Reading a nanobody interface with a DUF504 protein

The starting design is a nanobody set against a DUF504 domain-containing protein from the DPANN group.

Target sequence: MISIKDLLSRIRWDKNLNSEDYALYYFDRISKTLKKIRCSDIERVEGNFIIIKQQGKEISIPLHRIRRVEEEGVIVWQR

Starting nanobody: QVQLQESGGGLVQPGGSLRLSCAASGTTFEDRTMGWYRQAPGKERELVASIFSDGYPNYAESVEGRFTISRDNVKNTLYLQMNSLKPEDTAMYYCRDFLTKSWGQGTQVTVSS

Predicted starting complex, target first:
């Protein structure tokens, strides 16, 4: 199984993949539910975190909380 | 227009092997991320294996060590070598091109004693 870090790097930088086609699901500790974000909404990857921007604020999500990645609704990675 | 055609399925006993092929027309596989998926009756379609543009493979845990994805850019063909087959591998197997989002028609693999 490819690591989530390597997968996200390929989704963001491979010219033959379109990051707008990919969604990731992470576990949110506060709501205790999976939350969906688009890979095209990732501002950057810093260390073991992804940084997304929501409503003008940067939110950091640890890579270990990502549970699933889908390409247009089809699972391409999961733990 | 890209067309994908799977072949190589069949009926095999547990512990047996099959090699699936996916031939493409209207495109080349050289710089494509491609994948094999499967769907058993009453289940969702699931990833089996994928191969990135640089040839790096990714496998579902349930098949890692038993299945091998590869491609032949000269023949424009994607392969899935399936060894040590189990009854739970019984499914319709599909080829997918991740850039064009195309699916093949599927080839049936049945593992039964």
């Amino acid at each position: 199984m490819i690591s989530i870090k390597d997968l996200l790097s390929r989704i963001r930088w491979d010219k033959n993949l379109n990051s707008e086609d990919y969604a990731l699901y992470y576990f949110d500790r506060i709501s205790k539910t999976l939350k969906k974000i688009r890979c095209s909404d990732i501002e950057r990857v810093e260390g073991n975190f992804i940084i997304i921007k929501q409503q003008g604020k940067e939110i950091s999500i640890p890579l270990h909380r990502i549970r699933r990645v889908e390409e247009e609704g089809v699972i391409v990675w999961q733990r | 227009q890209v067309q994908l055609q799977e072949s190589g399925g069949g009926l095999v006993q547990p512990g047996g092997s099959l090699r699936l092929s996916c031939a493409a027309s209207g495109t080349t596989f050289e710089d494509r991320t491609m994948g094999w998926y499967r769907q058993a009756p009453g289940k969702e379609r699931e990833l089996v294996a994928s191969i990135f543009s640089d040839g790096y493979p990714n496998y579902a845990e349930s098949v890692e060590g038993r299945f091998t994805i590869s491609r032949d850019n000269v023949k424009n063909t994607l392969y899935l070598q399936m060894n040590s087959l189990k009854p739970e591998d019984t499914a319709m197997y599909y080829c997918r091109d991740f850039l064009t989002k195309s699916w093949g028609q599927g080839t049936q693999v049945t593992v039964s004693s």

Numbering runs sequentially along each chain, without an antibody scheme. All structures and binding outcomes here are computed, and none has been measured.

The binder's CDR2 loop lies against target Ile2, Arg10 and Asp14, while CDR1 and CDR3 meet target Asn16 and Leu17. CDR3 also offers positive charges to target Asp21, Glu71 and Glu72, and framework residues rest on target Val74 and Val76. Each design below mutates the working design, the best so far, and is compared with it.

1. Would a design with valine in place of Tyr56 outcompete the working design for the target? Prediction: plausibly not; they look evenly matched. In CDR2, tyrosine lies against target Ile2 and Arg10, whereas valine reaches only Arg10. Binder Asn58 gains a hydrogen bond to the backbone of target Val76. The ring seems dispensable, but the starting design stays.

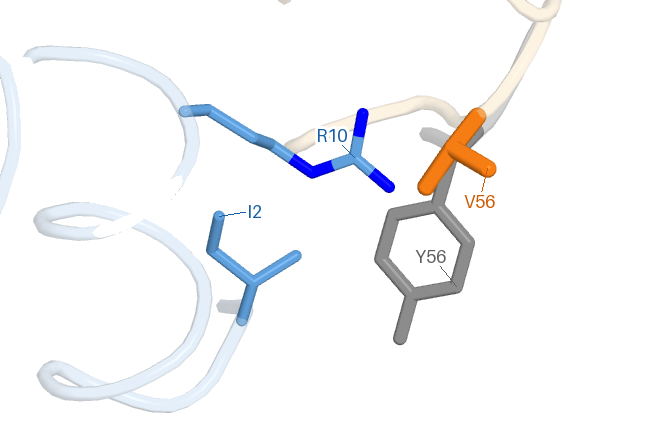
Valine in place of Tyr56 near target Ile2 and Arg10, with the old side chain gray, the new one orange and target residues blue. Only one of the repeated predictions is pictured each time, with dashes for its possible hydrogen bonds; only those that persist from model to model count as bonds in the text.

2. Do glutamate in place of Asp54 and proline in place of Tyr56 make the binder stickier? Prediction: no, far less sticky. Asp54 normally forms a salt bridge with target Arg10, but this variant cannot be placed reliably. A longer acid might misalign that bridge, or proline might distort CDR2; the pair leaves the cause open.

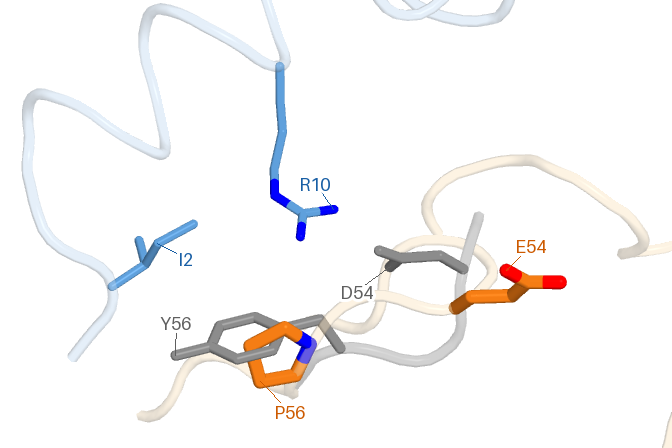
Glutamate at 54 and proline at 56, overlaid on the earlier pose near target Ile2 and Arg10.

3. With serine in place of Thr33 and glutamate in place of Ser53, does the binder retain less affinity? Prediction: no, it holds much more. In CDR1, Thr33 rests on target Leu17; serine instead hydrogen-bonds to Asp14 and Asn16. Glu53 trades serine's hydrogen bond to target Asp14 for a backbone one and engages Lys15 through a salt bridge and a bond to its backbone. Binder Asp31 loses its bond to target Asn16, while Leu99 gains one. The richer polar network plausibly outweighs placing Glu53 near the negative Asp14, though neither mutation can be credited alone. Both carry forward.

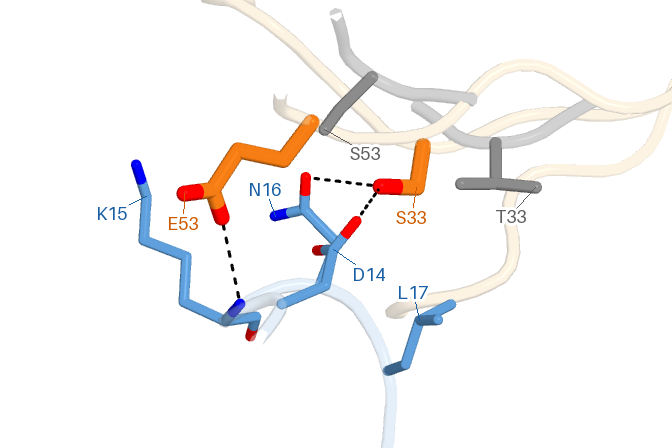
Serine at 33 and glutamate at 53, with target Asp14, Lys15, Asn16 and Leu17.

4. Is there any binding benefit from valine in place of Tyr56 with isoleucine in place of Pro57? Prediction: yes, a benefit. Valine keeps tyrosine's contacts with target Ile2 and Arg10, and isoleucine, like proline, only grazes Ile2. Elsewhere, binder Tyr37 gains a hydrogen bond to target Glu71 and Arg96 a salt bridge to Glu72, while Phe52 leaves target Ile2 and Leu7. Replacing proline may let CDR2 settle differently, but that mutation is not tested alone. Both join the working design.

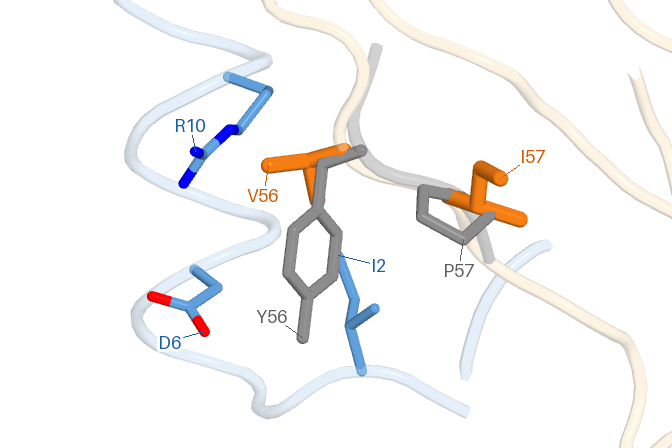
Valine at 56 and isoleucine at 57, with target Ile2, Asp6 and Arg10.

5. What does tyrosine in place of Glu53 do to affinity? Prediction: it lowers it sharply. Glutamate hydrogen-bonds with target Asp14 and the Lys15 backbone, whereas tyrosine merely leans on Asp14. Binder Ser33 also loses a hydrogen bond to target Asn16, and Val56 slips off Ile2. The large ring probably disturbs the fit against this polar loop.

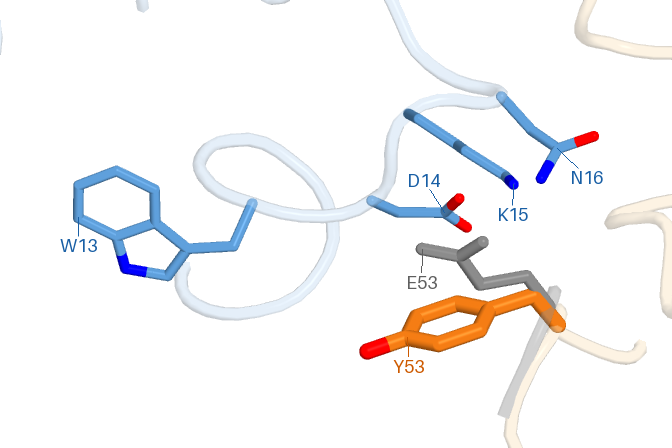
Tyrosine in place of Glu53, with target Trp13, Asp14, Lys15 and Asn16.

6. What is the binding outcome of tyrosine in place of Leu99? Prediction: a reduction. Both residues at this CDR3 position lie against target Asn16 and share a backbone-to-backbone hydrogen bond with it. The contacts do not explain the loss.

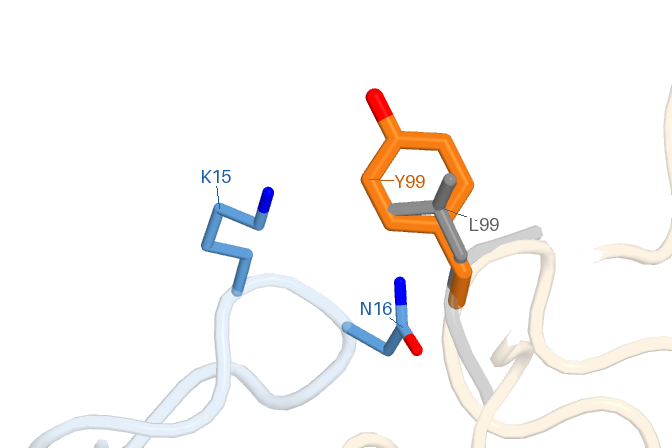
Tyrosine in place of Leu99, with target Lys15 and Asn16.

7. Would leucine in place of Phe52, with threonine in place of Ile57, outcompete the working design? Prediction: no, it would plausibly lose by a wide margin. No dependable binding arrangement emerges. Phe52 spans target Arg10 and Leu17, and leucine may be too small to do so. Ile57 hardly meets the target, but an effect of threonine on the loop cannot be excluded.

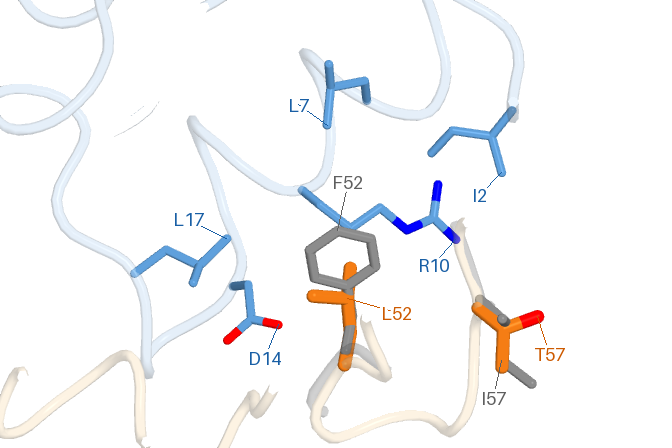
Leucine at 52 and threonine at 57, overlaid on the earlier pose near target Ile2, Leu7, Arg10, Asp14 and Leu17.

8. Does lysine in place of Arg96 make the binder stickier? Prediction: yes, stickier. Either side chain links CDR3 to target Glu71 and Glu72 through salt bridges. Lysine's compact charged tip may suit this acidic patch better, although the contacts show no difference. Lys96 carries forward.

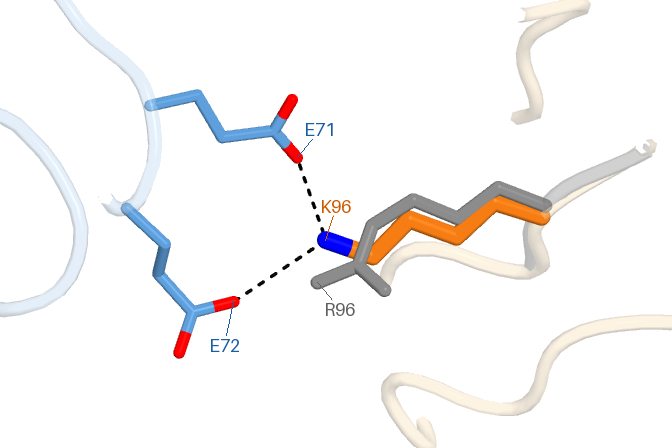
Lysine in place of Arg96, with target Glu71 and Glu72.

9. With leucine in place of Phe98 and valine in place of Leu99, does the binder retain less affinity? Prediction: yes, it retains less. Leu98 still meets target Leu17, and Val99 still touches Asn16, but the backbone hydrogen bond between 99 and Asn16 disappears. That loss or the smaller side chains could be responsible.

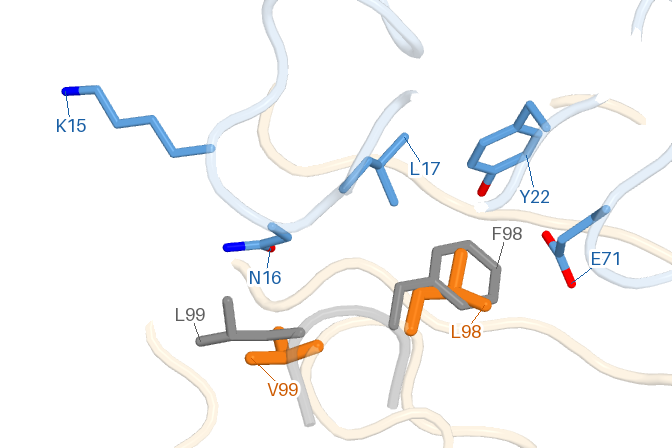
Leucine at 98 and valine at 99, with target Lys15, Asn16, Leu17, Tyr22 and Glu71.

10. Is there any binding benefit from histidine in place of Glu53? Prediction: no benefit, no harm. Histidine keeps the backbone hydrogen bond to target Asp14 and rests against Lys15 instead of bonding to its backbone. Relief from the acid-to-acid repulsion with Asp14 may offset the lost bond. Glu53 stays.

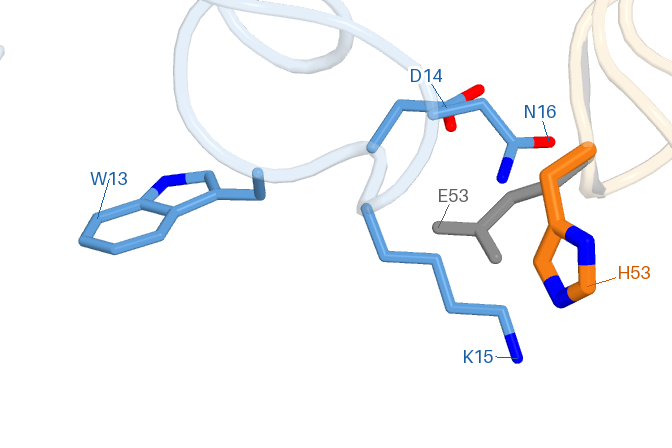
Histidine in place of Glu53, with target Trp13, Asp14, Lys15 and Asn16.

11. What do glycine in place of Ser33 and leucine in place of Asp54 do to affinity? Prediction: they lower it greatly. The model finds no convincing placement. Glycine lacks the hydroxyl that bonds to target Asp14 and Asn16, and leucine cannot form a salt bridge with Arg10. Either loss might suffice.

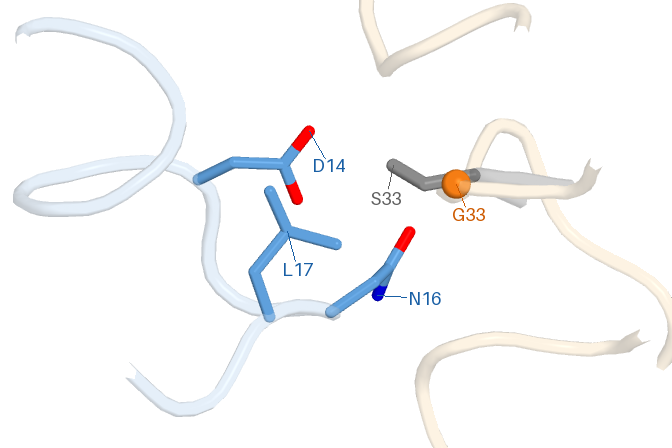
Glycine in place of Ser33, overlaid on the earlier pose near target Asp14, Asn16 and Leu17.

12. What is the binding outcome of serine in place of Asn58? Prediction: a reduction. This CDR2 asparagine hydrogen-bonds to the backbones of target Ile2 and Val76. Serine keeps only the Ile2 link, and binder Val56 loses contact with Ile2. The longer amide seems needed to bridge these parts of the target.

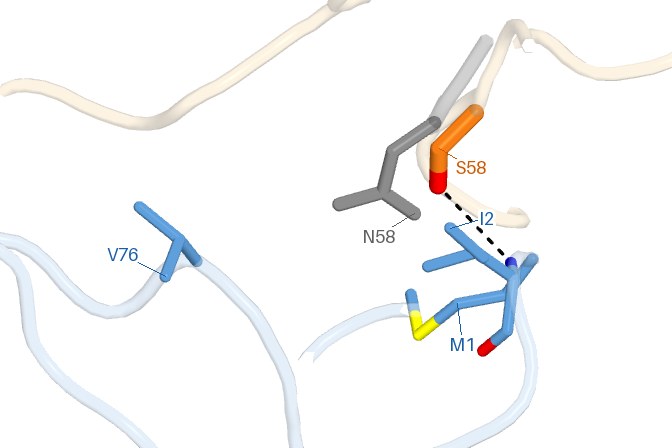
Serine in place of Asn58, with target Met1, Ile2 and Val76.

13. Would asparagine in place of Ser33, with glycine in place of Asn58, outcompete the working design? Prediction: no, it would plausibly lose badly. Its position on the target is uncertain. Asparagine may crowd the space beside target Asp14 and Asn16, while glycine has no side chain to link Ile2 and Val76. Their effects cannot be separated.

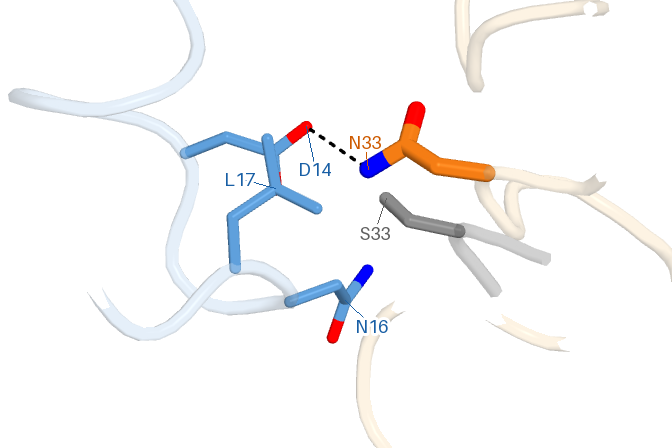
Asparagine in place of Ser33, with target Asp14, Asn16 and Leu17.

14. Do phenylalanine in place of Asp31 and tryptophan in place of Phe52 make the binder stickier? Prediction: no, much less sticky. Asp31 only brushes target Asn16, whereas Phe52 sits against Arg10 and Leu17. The variant yields no trustworthy complex. Tryptophan may overfill that site, though the new CDR1 ring could also interfere.

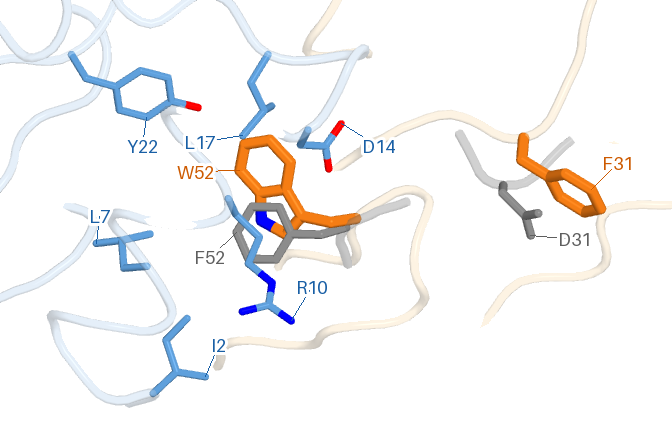
Phenylalanine at 31 and tryptophan at 52, overlaid on the earlier pose near target Ile2, Leu7, Arg10, Asp14, Leu17 and Tyr22.

15. With lysine in place of Glu53 and valine in place of Ile57, does the binder retain less affinity? Prediction: yes, far less. Lysine keeps the backbone bond to target Asp14 but loses the bond to Lys15, while position 57 remains marginal. Histidine tolerates that same loss, so repulsion from target Lys15 or an indirect effect of valine may matter more.

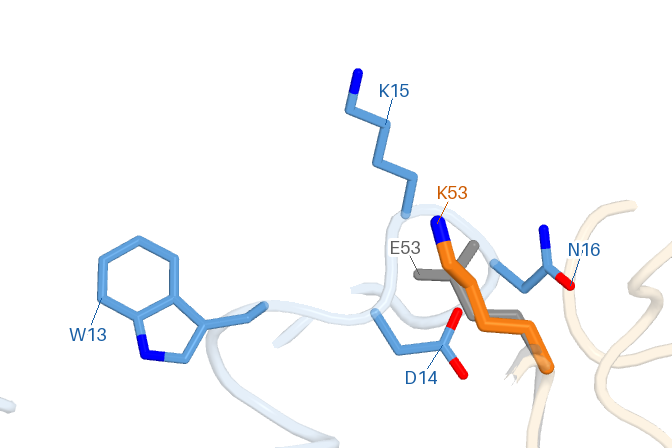
Lysine in place of Glu53, with target Trp13, Asp14, Lys15 and Asn16.

16. Is there any binding benefit from isoleucine in place of Tyr59? Prediction: no benefit, no harm. Both side chains scarcely reach target Met1, so this edge of CDR2 probably contributes little. Tyr59 stays.

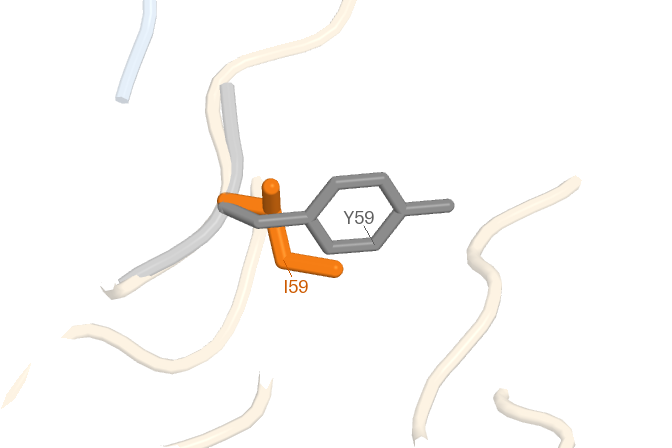
Isoleucine in place of Tyr59, with no target residue close enough to be drawn.

The best overall is design 8, carrying Ser33, Glu53, Val56, Ile57 and Lys96. Its interface is confidently modelled, and it is predicted to bind far better than the start.

Final nanobody: QVQLQESGGGLVQPGGSLRLSCAASGTTFEDRSMGWYRQAPGKERELVASIFEDGVINYAESVEGRFTISRDNVKNTLYLQMNSLKPEDTAMYYCKDFLTKSWGQGTQVTVSS

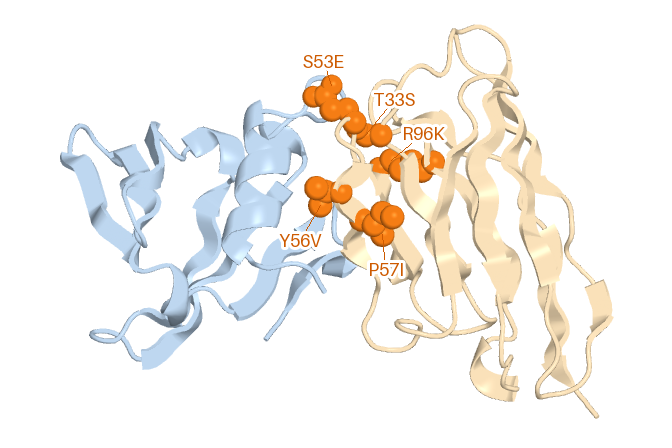
The final complex, with the target pale blue, the binder pale orange and side chains that differ from the start as orange spheres.

For this target, the predictions favor polar partners for its Asp14 to Asn16 loop: a small hydroxyl at binder position 33, and glutamate or histidine at 53. They favor lysine at 96 facing target Glu71 and Glu72, and an amide at 58 bridging the Ile2 and Val76 backbones. Binder Phe52, Phe98 and Leu99 supply packing around target Arg10, Asn16 and Leu17, with Asp54 pairing with Arg10 and Val56 beside Ile57 completing CDR2. Framework Tyr37 and Leu47 cover target Val74 and Val76, and Lys101 meets Asp21 and Glu72, though none of these is varied.

The predictions argue against tyrosine at 53 or 99 and serine at 58. Resizing Phe52, replacing Asp54 or Ser33, shrinking 98 and 99, and placing lysine at 53 or proline at 56 also look risky, but that evidence comes only from paired mutations.